Student: The site on the co-chaperonin GroES puts greasy strand residues beside a polar loop and several acidic side chains. How does a nanobody cover the first without burying the rest unpartnered?

The target sequence: MALNIKPLADRVLIEPQPAETKTASGLFIPDTAKEKPQKGTVVAVGNGTKDHNMTVQVGDTVLYGKYAGTELKLEGKDYLIMREDDILAIV

The starting nanobody: QVQLQESGGGLVQAGGSLRLSCAASGSISSRPFMTWYRQAPGKQREWVATMNSRGATVYASSVEGRFTLSRDNAKNTVYLQMNSLKPEDTAVYYCNLRQNRQDYWGQGTQVTVSS

Here is the predicted structure of the unmutated complex.
Amino acid sequence: MALNIKPLADRVLIEPQPAETKTASGLFIPDTAKEKPQKGTVVAVGNGTKDHNMTVQVGDTVLYGKYAGTELKLEGKDYLIMREDDILAIV
Amino acid sequence: QVQLQESGGGLVQAGGSLRLSCAASGSISSRPFMTWYRQAPGKQREWVATMNSRGATVYASSVEGRFTLSRDNAKNTVYLQMNSLKPEDTAVYYCNLRQNRQDYWGQGTQVTVSS
């Protein structure tokens, strides 16, 4: 579903892949394992700036750091908005 | 236009090392993503490692700790140092450069790891 929102400048809107932190035994997982990159899908891309042509496209699967971006809730769903420079990889 | 040339592939025994190179020429932007993928016969192409526009590196879990990306800015070349190679690493390795929403690909270089 295409969202009716356009990130400004070099911003990118990402739909995070759901994260689940549980074990088969039900043991608590310490937060120290959160150094792994997070994965998500690009759902909207800004127009860039004169000094920054955008590289990602809608539909790309990307990796980003756990603390990248700002959470945004739209129509009951969670998204992240971040600068393209915070994206680590297009996979 | 951008051209990519991979090199450094070959035949190596398990436990050995190879260093792949991806030399880029042409109009390279200041913000490219440079990525290695690999594809074994009959399998889907697999993401291996990326150096993003800021030079940060990230690796697939199957290669983390064994493979290292680096670059030589003077030569516009990215290297993939592959250590502790396993037969499972056997594949054609492709270099990709992504800039301005366009993908550029090399022809690939074969890596064969014998047991």

Tutor: We can ask that edit by edit, numbering each chain sequentially rather than by an antibody scheme. Every structure and outcome here comes from a prediction, not an assay.

Student: What does N100K do in CDR3?

Tutor: Predicted affinity is essentially unchanged, so the starting design remains the incumbent. The asparagine only grazes target N53, M54 and T55. Lysine rests against N53 but finds no salt bridge.

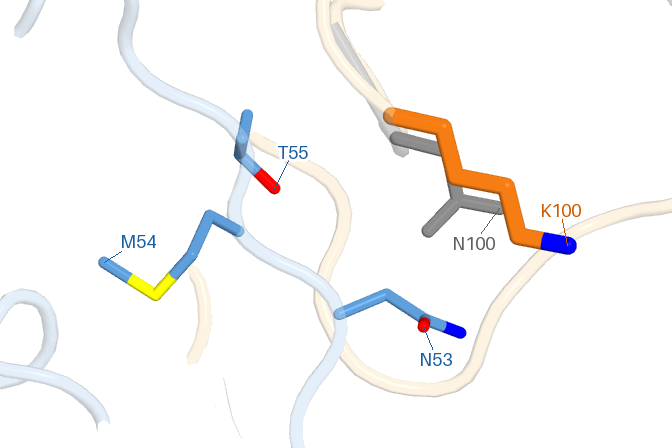
N100K near target N53, M54 and T55, with the old side chain gray, the new one orange and target residues blue. Only one of the repeated predictions is pictured each time, with dashes for its possible hydrogen bonds; the text counts only contacts that most of the models share.

Student: And V58D, in CDR2?

Tutor: Computed binding goes down sharply. The valine lies against target L63 and L88, whereas the variant has no reliable placement. A carboxylate probably pays heavily for shedding water beside two leucines.

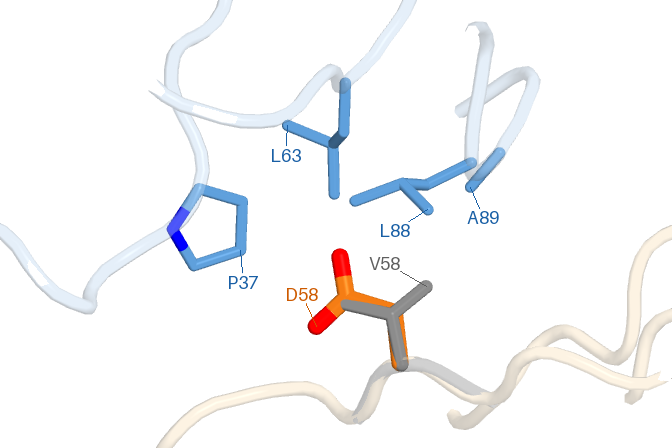
V58D laid onto the earlier pose, near target L63 and L88.

Student: What about V58L+R98S+Q99G?

Tutor: The calculation strongly disfavors it, and no convincing complex forms. Leucine keeps position 58 greasy, but serine is too short and uncharged to replace CDR3's R98, which pairs with target D60, hydrogen-bonds to the T55 backbone and leans on I90. Binder Q99 hardly touches T55. Losing the arginine is a plausible cause, though not an isolated one.

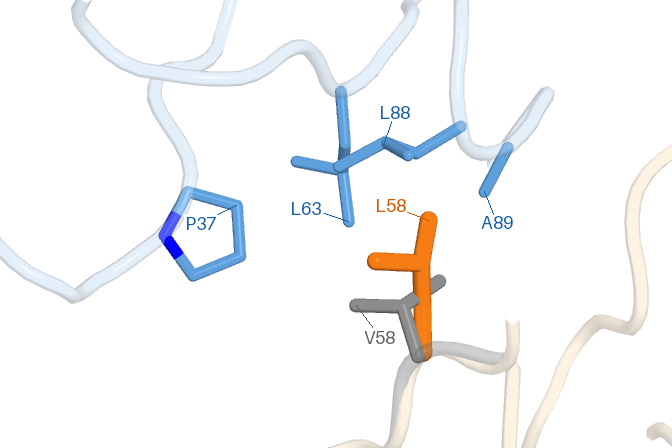
V58L laid onto the earlier pose, near target L63, L88 and A89.

Student: How does T35S fare in CDR1?

Tutor: Predicted affinity is higher, and this variant becomes the incumbent. Neither threonine nor serine touches the target steadily, so the contacts do not explain why removing a methyl group helps.

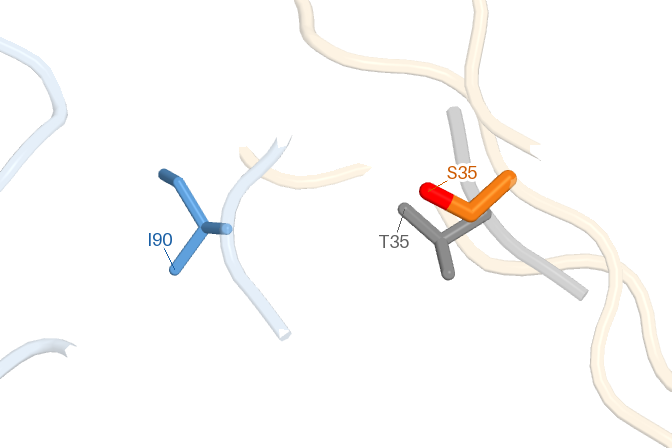
T35S, shown with target I90.

Student: What happens with F33L+V58M+R98Q?

Tutor: Computed binding goes down, and the nanobody sits differently. In the incumbent, CDR1's F33 covers target T55 and I87 through I90; leucine merely brushes the target's V58. Methionine leaves target P37, L63 and L88 for V43, V58 and G59, while glutamine holds no steady contact. Three anchors change together, so none takes the blame alone.

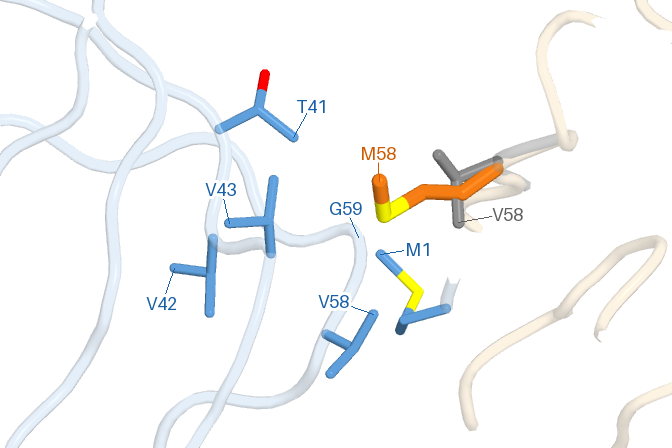
V58M with the old binder laid onto the new pose, near target V43, V58 and G59.

Student: What does R101G do in CDR3?

Tutor: Predicted affinity is lower. The arginine lies along target M54 and T55 and hydrogen-bonds to the V56 backbone. Glycine offers only a main-chain bond to T55, and binder N100 loses its own bond there. The long side chain seems to help secure this loop.

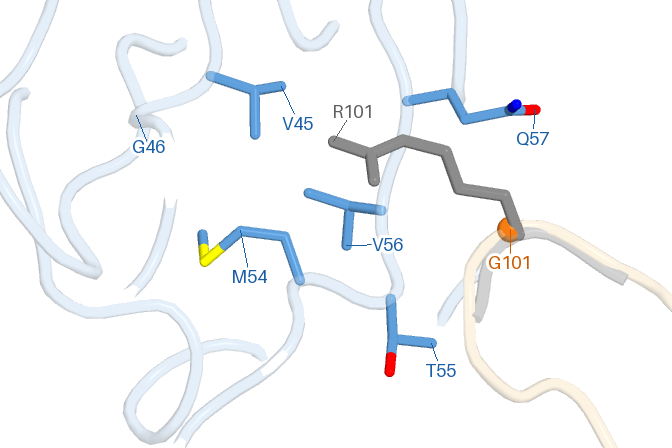
R101G beside target M54, T55 and V56.

Student: And R54K, in CDR2?

Tutor: The calculation has no real preference, so the incumbent stays. Lysine, like arginine, rests on target D85 and forms a salt bridge with D86, although binder S53 loses a hydrogen bond to D85. Either cation appears to serve.

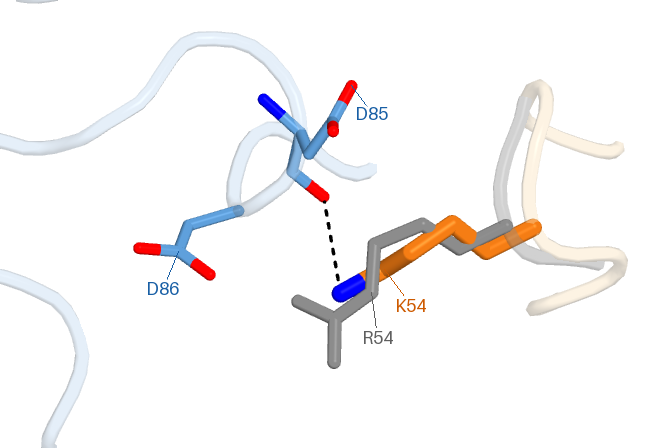
R54K beside target D85 and D86.

Student: What comes of R31K+T50N?

Tutor: Computed binding goes down steeply, with no dependable pose. CDR1's R31 hydrogen-bonds to target H52 and pairs with D85, and CDR2's T50 sits against target A89. Lysine has fewer hydrogen-bonding options than arginine, and asparagine puts an amide by a nonpolar spot. Either could be costly.

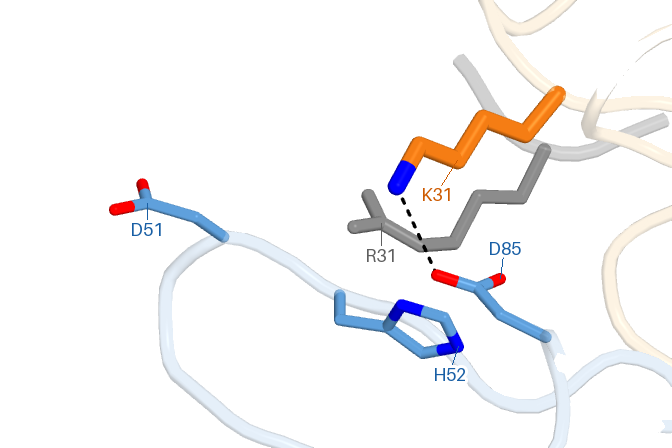
R31K near target D51, H52 and D85.

Student: How about R31N+M34L, both in CDR1?

Tutor: This pair is favored by the calculation and carried forward. Asparagine gives up the salt bridge to target D85, stays against H52, and hydrogen-bonds to T55, E84 and the N53 backbone. That network may outweigh the lost charge pair and binder R101's lost contact with target M54. Position 34 makes no steady contact either way, but could still contribute.

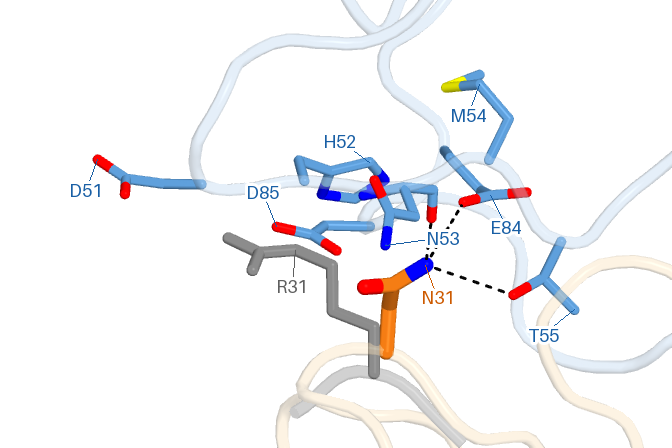
R31N among target H52, N53, T55, E84 and D85.

Student: What does R54S+R98K give?

Tutor: Predicted affinity is about level, and the incumbent stands. Serine loses the salt bridge to target D86 but also removes a positive charge near target R83. Lysine keeps only the contact with I90, dropping those to D60 and T55. Losses and relief may offset each other; evidently neither salt bridge is indispensable here.

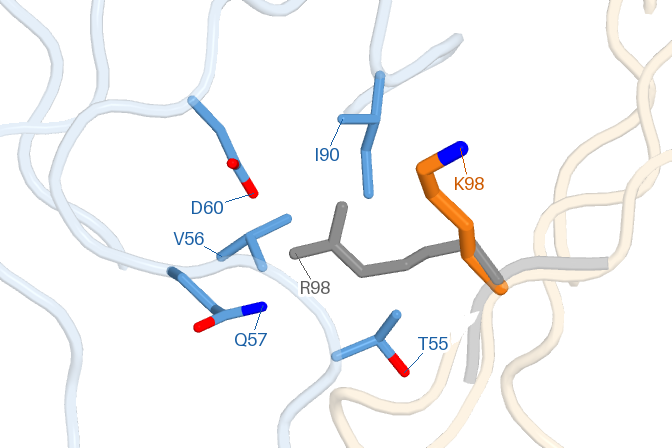
R98K near target T55, D60 and I90.

Student: And R101G on this incumbent?

Tutor: Computed binding goes down again. Glycine makes main-chain hydrogen bonds to target T55 and Q57, but loses arginine's packing against both and its bond to the V56 backbone. That suggests the side chain itself matters.

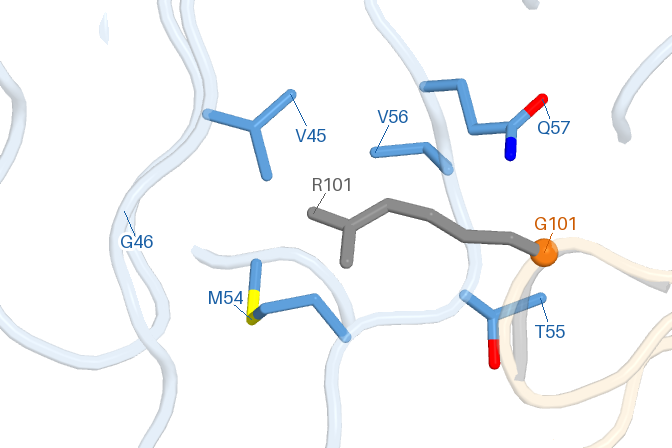
R101G beside target T55, V56 and Q57.

Student: What about S30Y+N31Y+F33Y?

Tutor: Predicted affinity is much lower, and the complex cannot be placed with confidence. Binder S30 only skims target D51, but N31 holds the hydrogen-bond network and F33 covers the patch around target I87 to I90. Two new rings and an added hydroxyl may crowd that fit.

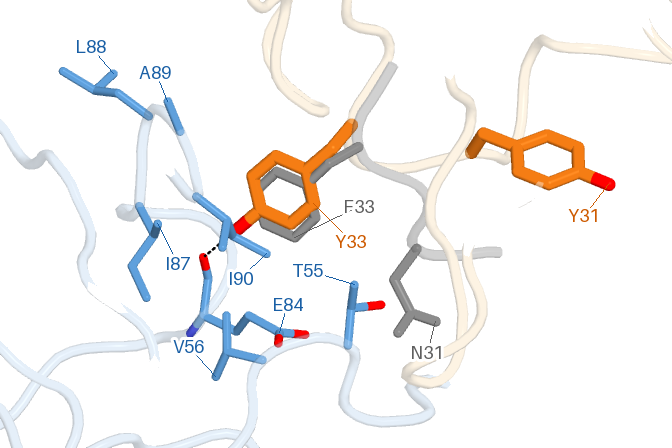
F33Y and N31Y near target T55, E84 and I87 to I90.

Student: How does N31R+S35T+R101G turn out?

Tutor: It is heavily disfavored by the calculation. Arginine trades asparagine's network for the target D51 backbone and a D85 salt bridge. Glycine keeps only a main-chain bond to target Q57, position 35 still has no steady contact, and binder F33 slips off target L88. S35T undoes a predicted gain and R101G is disfavored alone, so N31R need not be at fault.

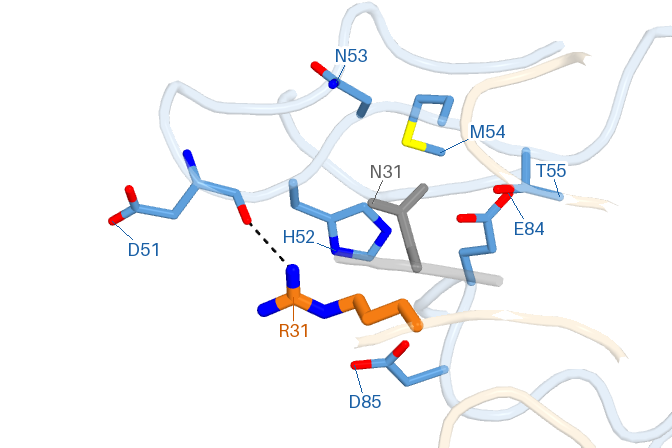
N31R near target D51, H52, T55 and D85.

Student: And N31D+T50Y?

Tutor: Computed binding goes down a long way, leaving no credible pose. Aspartate cannot donate hydrogen bonds as N31 does, and would bring negative charge near target E84. Tyrosine may also be too large where T50 meets target A89.

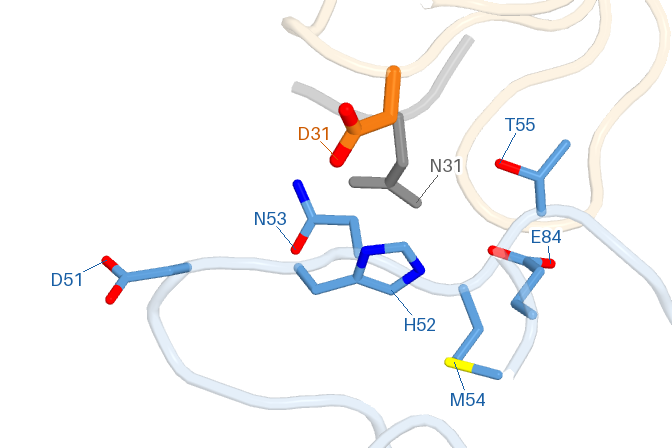
N31D near target H52, N53, T55 and E84.

Student: What does R98Y do?

Tutor: Predicted affinity is far lower. Tyrosine still lies against target T55 and I90 and hydrogen-bonds to Q57 and D60, but the salt bridge and the bond to T55's backbone vanish. Binder N31 gains a bond to target H52, yet both it and N100 lose bonds to T55, and binder S53 loses one to D85. Since lysine is tolerated without the salt bridge, the rigid, uncharged ring may be unsettling its neighbors.

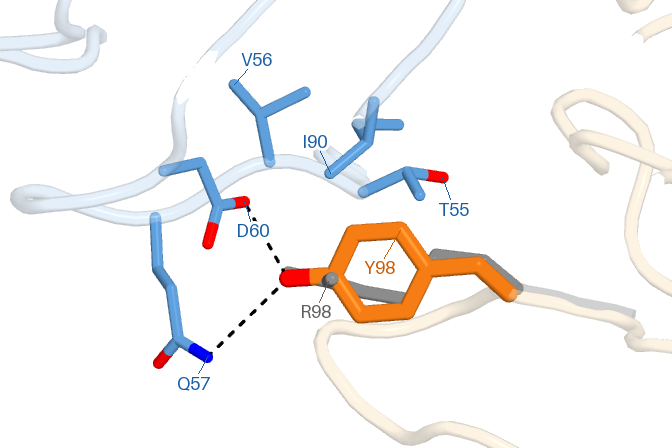
R98Y near target T55, Q57, D60 and I90.

Student: What happens with N31R+P32Y+D103N?

Tutor: Computed binding goes up, making this the incumbent. Arginine exchanges asparagine's network for hydrogen bonds to target H52 and the D51 backbone, plus the D85 salt bridge. Binder Y37 and N52 lose bonds to the target backbone, and positions 32 and 103 have no steady contact before or after. Replacing proline might relax CDR1, and removing an acid might suit this acidic site, but the contacts cannot assign the gain.

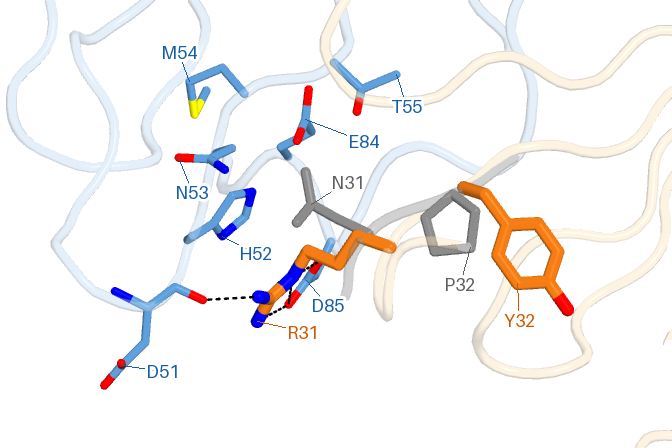
N31R and P32Y near target D51, H52 and D85.

Student: How about R31L+R54I+A56Y?

Tutor: The calculation disfavors it severely and finds no trustworthy arrangement. Both arginines engage target D85, and greasy replacements would leave that acid without these partners. Tyrosine also adds bulk where CDR2's A56 just reaches target L88.

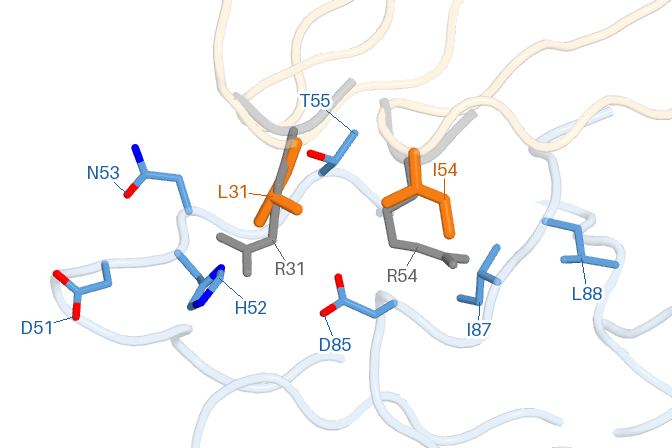
R31L and R54I near target D51, H52 and D85.

Student: And R31E+N52Y?

Tutor: Predicted affinity is much lower, with the placement uncertain. Glutamate reverses the charge facing target D85, while tyrosine removes the small CDR2 amide that hydrogen-bonds to the target L88 backbone. Repulsion and crowding are both plausible.

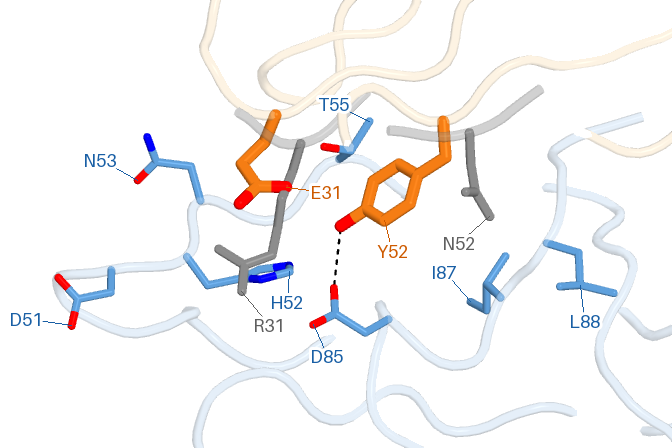
R31E and N52Y near target H52, D85 and L88.

Student: Which design comes out best overall?

Tutor: The one carrying P32Y+M34L+T35S+D103N, with arginine restored at 31. Its predicted affinity is far higher than the starting design's, though the modelled interface is only moderately confident. None of the four changed residues touches the target steadily, so their effect is presumably indirect.

Its sequence: QVQLQESGGGLVQAGGSLRLSCAASGSISSRYFLSWYRQAPGKQREWVATMNSRGATVYASSVEGRFTLSRDNAKNTVYLQMNSLKPEDTAVYYCNLRQNRQNYWGQGTQVTVSS

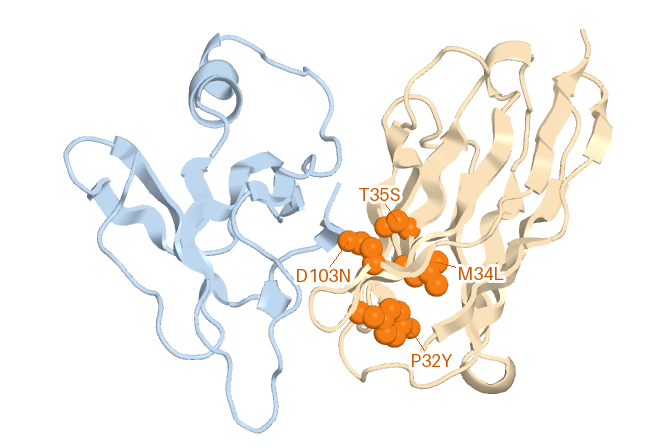
The final complex, with the target pale blue, the binder pale orange and side chains that differ from the start as orange spheres.

Student: So what does this target want from a binder?

Tutor: The predictions favor a nonpolar center: binder F33 over target I87 to I90, V58 and framework W47 by L63, and a compact T50 against A89. Around it they favor hydrogen-bond donors: arginine or asparagine at 31 by target H52, N52 at the L88 backbone, and R101 along the T55 loop. Position 98 suits a long, flexible cation near target D60, while 54 and 100 tolerate some change. Behind the interface, serine is favored over threonine at 35.

They disfavor aspartate at 58, tyrosine at 98 and glycine at 101, each on the evidence of a single edit. Acids at 31 and bulky rings at 31, 50 or 52 also look risky, though these appear only alongside other edits.